Student: The target is a nucleotidyltransferase domain-containing protein from Synechococcales: MAALSTLGRIRQARHESWLADLRRKTEEVGQACVKQGIGIEQVLLFGSRARGDFDGHSDVDLIAVGTTQQDAEAVADALADAHLGDDLIAMSRESWQRKARASHPTWRATFSEAVPIFQRGS

The starting binder is this nanobody: QVQLQESGGGLVQPGGSLRLSCAASGFRISHRNVSWVRQAPGEGREWVSTIKRKNGKTYYADSVEGRFTIARDNVKNTLYLLMDSLKSDDTAVYYCARASELFGLIEFEYWGQGTQVTVSS

Modelled complex:
Amino acid sequence: MAALSTLGRIRQARHESWLADLRRKTEEVGQACVKQGIGIEQVLLFGSRARGDFDGHSDVDLIAVGTTQQDAEAVADALADAHLGDDLIAMSRESWQRKARASHPTWRATFSEAVPIFQRGS
Amino acid sequence: QVQLQESGGGLVQPGGSLRLSCAASGFRISHRNVSWVRQAPGEGREWVSTIKRKNGKTYYADSVEGRFTIARDNVKNTLYLLMDSLKSDDTAVYYCARASELFGLIEFEYWGQGTQVTVSS
Repeated sequence: MAALSTLGRIRQARHESWLADLRRKTEEVGQACVKQGIGIEQVLLFGSRARGDFDGHSDVDLIAVGTTQQDAEAVADALADAHLGDDLIAMSRESWQRKARASHPTWRATFSEAVPIFQRGS
Repeated sequence: QVQLQESGGGLVQPGGSLRLSCAASGFRISHRNVSWVRQAPGEGREWVSTIKRKNGKTYYADSVEGRFTIARDNVKNTLYLLMDSLKSDDTAVYYCARASELFGLIEFEYWGQGTQVTVSS
């Protein structure tokens, strides 16, 4: 791994701070979902922001995973109401597992780079 | 359960106007990207227009830009397609669909059953 330049270290620190704030806000949404009996399982960040190669204009893309599709939709609605995420994808546990094993290159790249930002019972 | 139901299709003369509606249930349309897609007889599906969650920005296929307007009513949870200056080439079944965009690829997650638009003299 190449050593980071001074600008690279500044960008890394800002990304880490931004990600910590996103995790905190997502945790609040996740706990509210749990209290409401919504079967939230996890929320993941993906795309350029997950890779850390964003420039501040990149979309914040989130995947909401729920026990059922209906649970996942409720999680996505809660995230949207909290103004989290620019593009929101809602998946049941089964759909998430199936897509994570998919052979399609775009889906494999997306899921291999996804960063969990909320996990139930971890 | 996510459901989409189109209405408002019909027979219209060239140059006419029509408004399609798509009632959404099981999700709020302001929370997701939603699109119109059409399919002419014997052809594949052709993307028409999208309104994105982010800032409500609208996008149109070249073939309809300037003639069609996509809009949503968050209170009624309904997507609209306002079609002006209709041409015979616009004859198709029109579907609304919920979309997501990953790495520049649009995936359509849920579809309505469609509404027929026929443009003929």

Tutor: Every structure and binding outcome here is a computer prediction, not a measurement.

Student: Numbering sequentially along each chain, the first trial makes K54→N in the binder's CDR2 and R98→F in CDR3. K54 forms a salt bridge with target D59 and lies against D86, while R98 pairs with target E73. In what direction, if any, do these mutations move predicted binding?

Tutor: Downward. N54 hydrogen-bonds to target D86 and the G85 backbone, and F98 only grazes E73. Giving up positive charges that face acids is the likely cost, though neither mutation can be blamed alone.

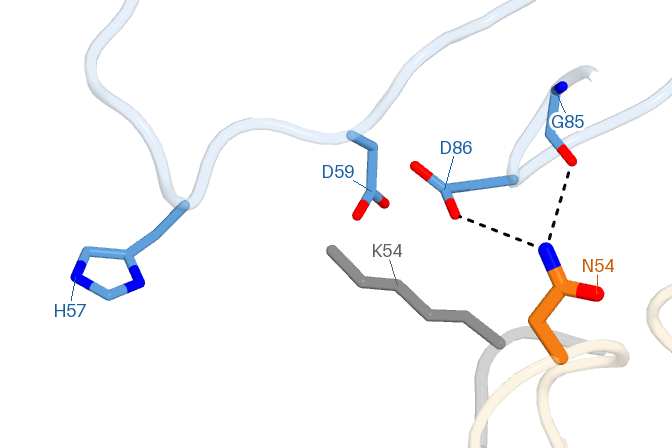
K54→N is shown with the old side chain in gray, the new one in orange, and target H57, D59, G85 and D86 in blue. Here and below, any dashes link polar atoms that lie close in one sampled model; a bond that most other predictions lack is treated as absent in the text.

Student: Next come R32→K in CDR1 and R53→Y in CDR2. R32 pairs with target E73, while R53 rests on target A80 and L88 and hydrogen-bonds to the G85 backbone. Would predicted binding suffer?

Tutor: Yes, it would. K32 still pairs with E73, and Y53 keeps the arginine's contacts while also leaning on target G85 and D86. However, binder K54 loses its salt bridge to D59, so the ring may be disturbing its neighbor, although the two mutations aren't separated.

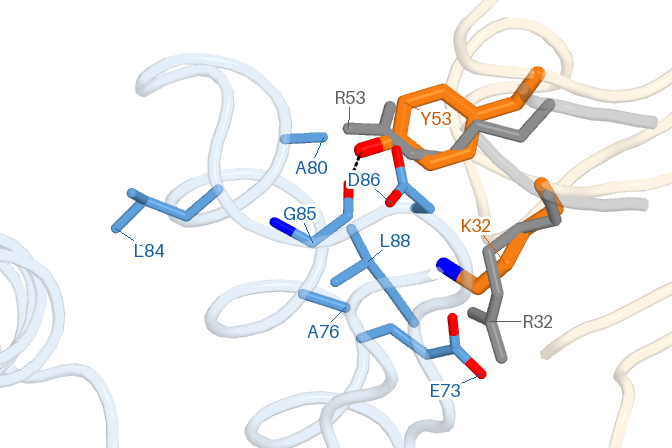
R53→Y and R32→K are shown with target E73, A80, G85, D86 and L88.

Student: S100 in CDR3 sits against target I89. My claim is that S100→T makes a better predicted binder than the incumbent, still the starting design. Agree or disagree?

Tutor: Agree, and it becomes the incumbent. T100 keeps the I89 contact and adds a hydrogen bond to target D87. Its extra methyl group may help orient the hydroxyl toward this target strand.

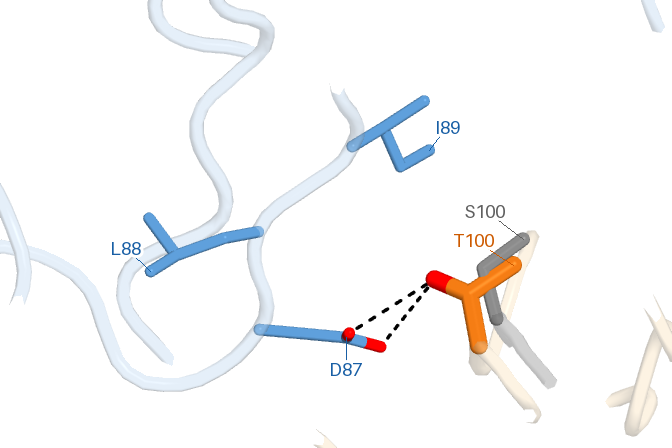
S100→T is shown beside target D87, L88 and I89.

Student: In this incumbent, binder K54 forms salt bridges with target D59 and D86. Does K54→T hurt or help?

Tutor: It hurts predicted binding. T54 hydrogen-bonds to the side chain and backbone of D86, but the salt bridges are gone. A short, neutral side chain seems a poor substitute for lysine between these acids.

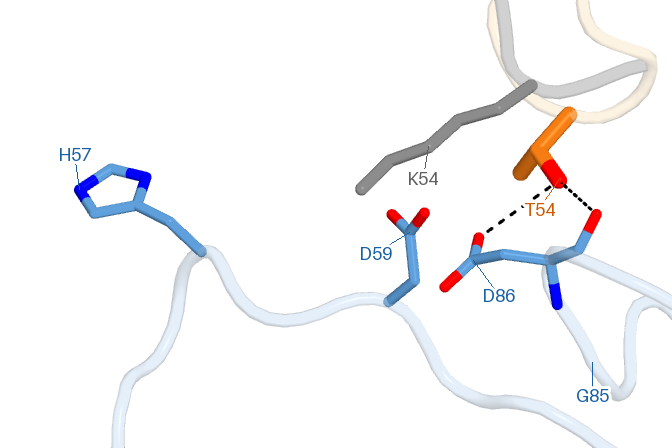
K54→T is shown with target H57, D59, G85 and D86.

Student: Binder R98 pairs with E73 on a target helix. How does R98→Y alter the interaction?

Tutor: The modelled interaction is diminished. Y98 lies against E73 and hydrogen-bonds to it, and CDR1 gains contacts with target E73 and D77. Those apparently don't repay the lost charge pairing, which phenylalanine also gives up here.

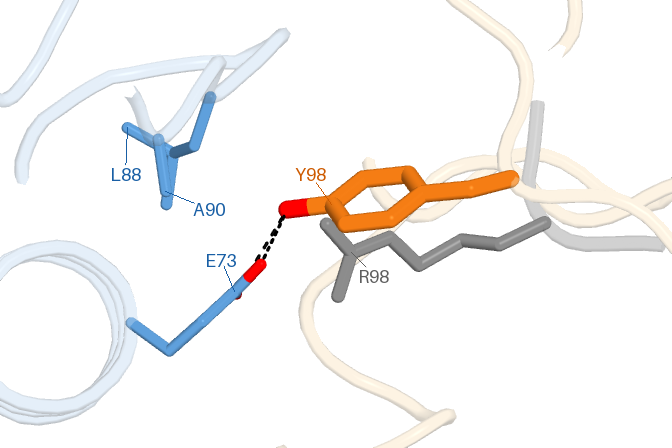
R98→Y is shown near target E73, L88 and A90.

Student: F103 in CDR3 rests on T106 and T110 of another target helix. Which way, if any, does F103→M move binding?

Tutor: Predicted binding stays put, and the incumbent keeps F103. Methionine touches target T106 and A109, trading one nonpolar contact for another, which suggests the aromatic ring isn't essential.

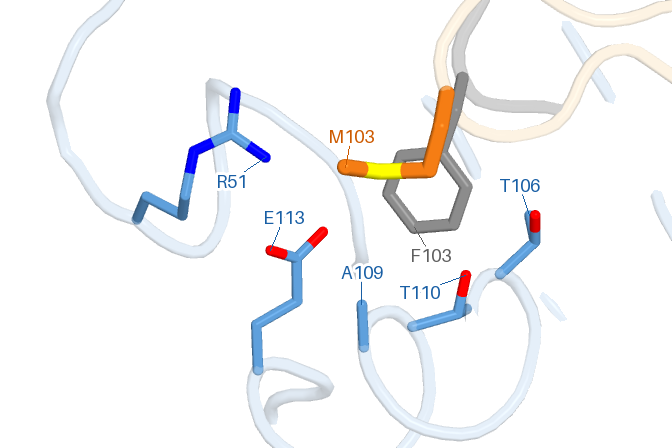
F103→M is shown with target R51, T106, A109, T110 and E113.

Student: H31 in CDR1 hydrogen-bonds to target D77 and D81 and nestles against D77 and A80. If H31→K were made, would binding suffer?

Tutor: Yes, it is predicted to suffer. K31 still touches D77 and A80 and now pairs with D81, while binder R32 gains a salt bridge to D77. But histidine's hydrogen bonds disappear, and binder R28 loses its bridge to D81. The lysine may simply be competing for an acid that already has a partner.

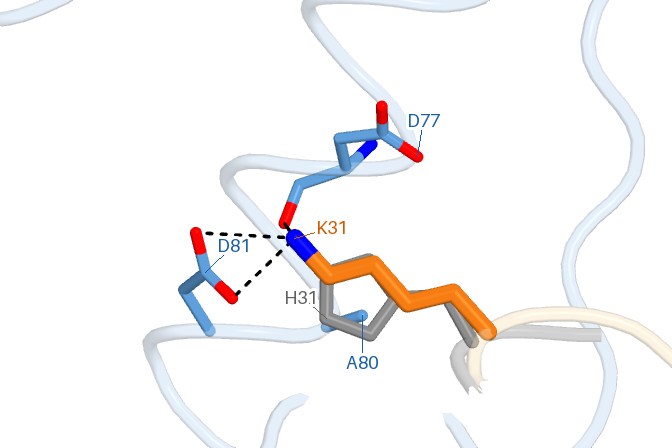
H31→K is shown facing target D77, A80 and D81.

Student: Back to binder F103, against target T106 and T110. I claim that F103→R beats the incumbent. Do you agree?

Tutor: I agree, it is predicted to bind better, and R103 joins T100 in the incumbent. The arginine touches target A109 and forms a salt bridge with E113. Reaching that acid plausibly outweighs sitting close to the target's positive R51.

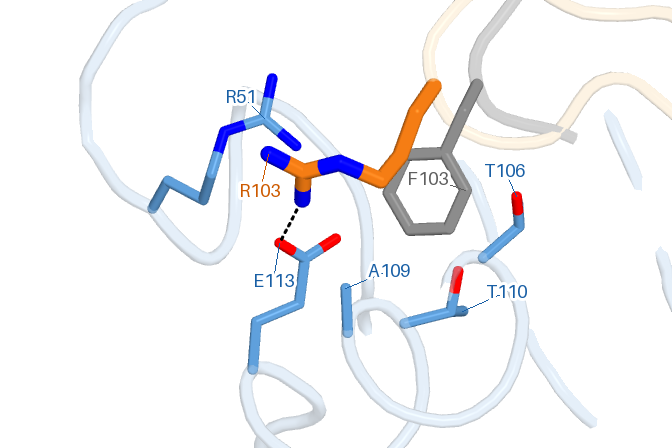
F103→R is shown with target R51, T106, A109, T110 and E113.

Student: Binder R28 pairs with target D81, and binder K54 with target D59 and D86. Say whether R28→H together with K54→E hurts or helps.

Tutor: It hurts predicted binding badly. H28 only brushes target D77, and E54 hydrogen-bonds to target H83 instead of the acids. Both positions lose their salt bridges. Putting a negative charge near D59 and D86 probably adds repulsion, but each mutation's share is unknown.

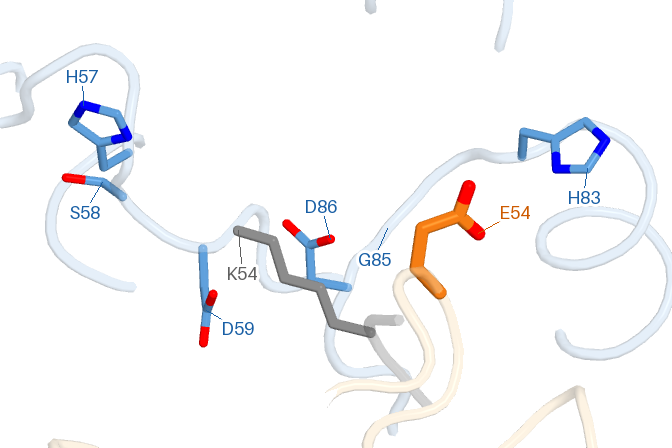
K54→E is shown among target H57, D59, H83 and D86.

Student: Now take R28→K with R103→P. R28 pairs with target D81, while R103 pairs with target E113, touches A109 and sits near R51. How is the interaction altered?

Tutor: Its computed strength is about the same, so the incumbent stays. K28 preserves the D81 bridge, while P103 scarcely reaches target T106. The E113 bridge and some polar contacts elsewhere go, but so does the like-charge approach to R51, and binder T100 and L105 gain contacts. These changes may offset each other, so the E113 bridge doesn't look indispensable.

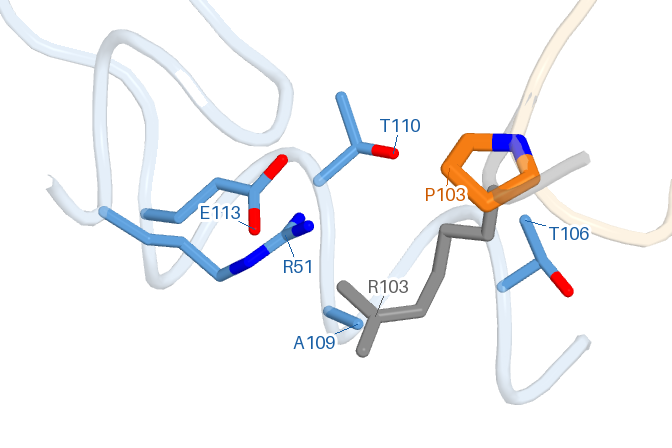
R103→P is shown with target R51, T106, A109, T110 and E113.

Student: Binder R32 forms a salt bridge with target E73, and E109 in CDR3 just grazes target I89. In what direction do R32→A and E109→D move binding?

Tutor: Downward, in the prediction. Neither new residue holds a steady contact with the target, and binder K52, R53 and T100 each lose a polar contact. Removing the arginine is the likelier cause, though this trial doesn't isolate it.

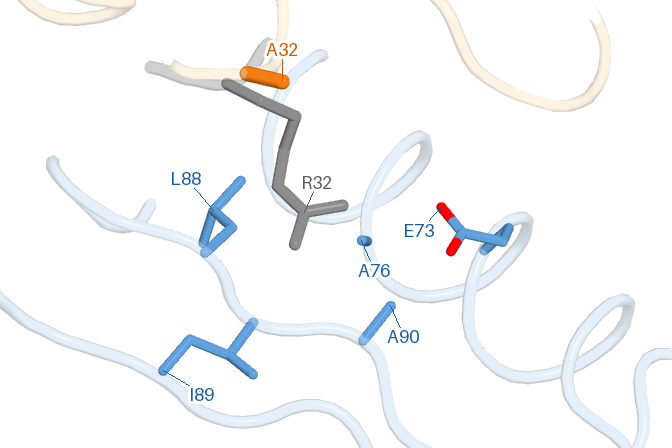
R32→A is shown near target E73, A76 and L88.

Student: If R32→G alone replaced that partner of target E73, would binding suffer?

Tutor: Yes, predicted binding suffers. G32 makes only a glancing contact with target L88, and the E73 bridge is gone. Binder H31 also loses its hydrogen bond to D81, and binder K52 its bridge to D59. The arginine may both supply charge and help position the surrounding loops.

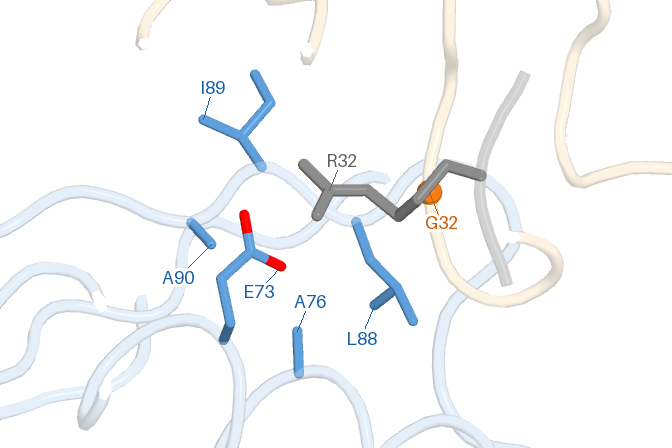
R32→G is shown near target E73, A76 and L88.

Student: E107 in CDR3 has no lasting target contact in the incumbent. Suppose I claim that E107→Y is an improvement. Agree or disagree?

Tutor: Disagree; predicted binding is about equal, and E107 stays. Y107 lies against target H104 and T106 and hydrogen-bonds to T106. The contacts don't explain why this brings no gain.

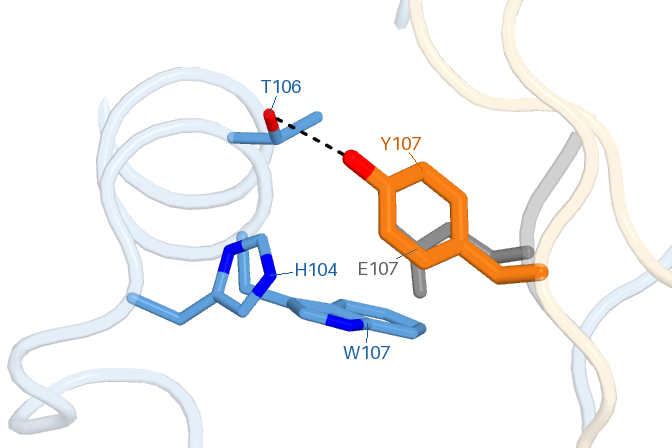
E107→Y is shown with target H104, T106 and W107.

Student: Binder T100 hydrogen-bonds to target D87 and touches I89, which binder E109 hardly reaches. Does T100→F with E109→D hurt or help?

Tutor: It helps predicted binding, and both mutations enter the incumbent. F100 gives up the hydrogen bond and settles against target I89 and W107, while D109 has no stable contact. A ring suits those nonpolar neighbors, but neither mutation can take the credit alone.

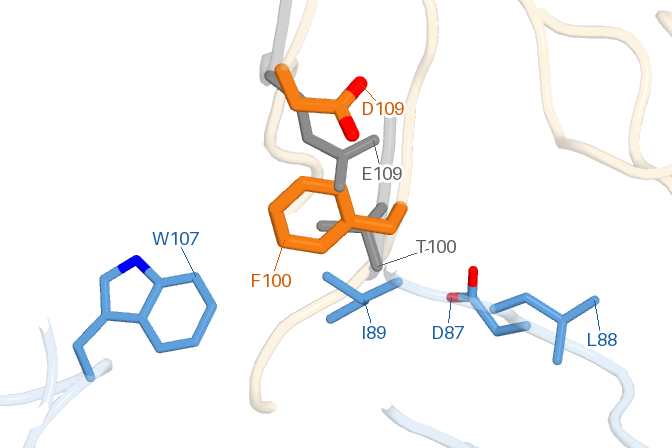
T100→F and E109→D are shown with target D87, L88, I89 and W107.

Student: With binder F100 now against target I89 and W107, how does F100→N alter the interaction?

Tutor: It leaves the predicted strength essentially unaltered, so F100 stays. N100 touches only I89; binder R28, L102 and L105 gain contacts, while CDR2 loses some polar ones. Since a small polar residue does about as well, the ring's contact with W107 is unlikely to explain the previous gain by itself.

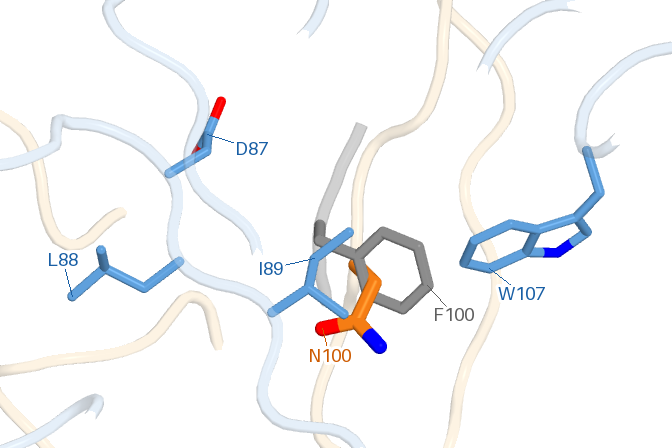
F100→N is shown with target D87, L88, I89 and W107.

Student: L102 in CDR3 is tucked among target F46, T106, W107 and T110. In what direction, if any, does L102→F move binding?

Tutor: Downward, by prediction. F102 touches the same residues, but binder F100 loses contact with target W107, and binder R103 with target A109. The bulkier ring may push the adjoining loop out of place.

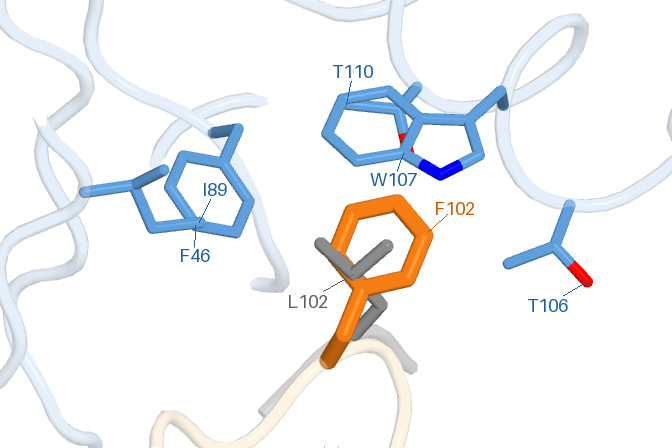
L102→F is shown among target F46, I89, T106, W107 and T110.

Student: Which design comes out best overall?

Tutor: The one from the T100→F and E109→D trial. It differs from the start by S100→F, F103→R and E109→D, all in CDR3, and is predicted to bind far better, with a confidently modelled interface: QVQLQESGGGLVQPGGSLRLSCAASGFRISHRNVSWVRQAPGEGREWVSTIKRKNGKTYYADSVEGRFTIARDNVKNTLYLLMDSLKSDDTAVYYCARAFELRGLIEFDYWGQGTQVTVSS

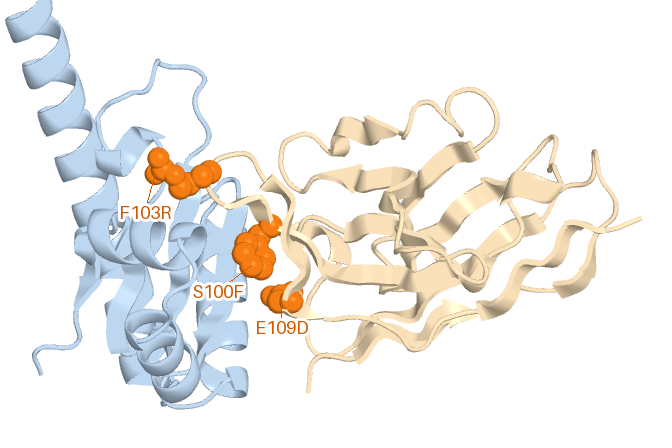
The final complex is shown with the target in pale blue, the binder in pale orange, and the side chains that differ from the start as orange spheres.

Student: So what does this target want from a binder?

Tutor: The predictions favor well-placed positive side chains facing its acids: binder R32 and R98 at target E73, binder K52 at D59, and binder K54 at D59 and D86. They favor histidine at binder position 31, hydrogen-bonding to target D77 and D81, and the best design keeps binder R53 against target A80 and L88.

In CDR3, they prefer leucine to phenylalanine at 102, beside target F46 and W107. At 103, arginine reaching target E113 beats phenylalanine, though proline combined with R28→K does about as well. Position 100, against target I89, accepts phenylalanine or asparagine when binder D109 is present.

They argue against removing the positive charge at 32, 54 or 98, enlarging 102, and especially combining an acid at 54 with the loss of R28. Nor do they reward charge or contact everywhere: lysine at 31 lowers predicted binding, and tyrosine at 107 adds contacts without a gain.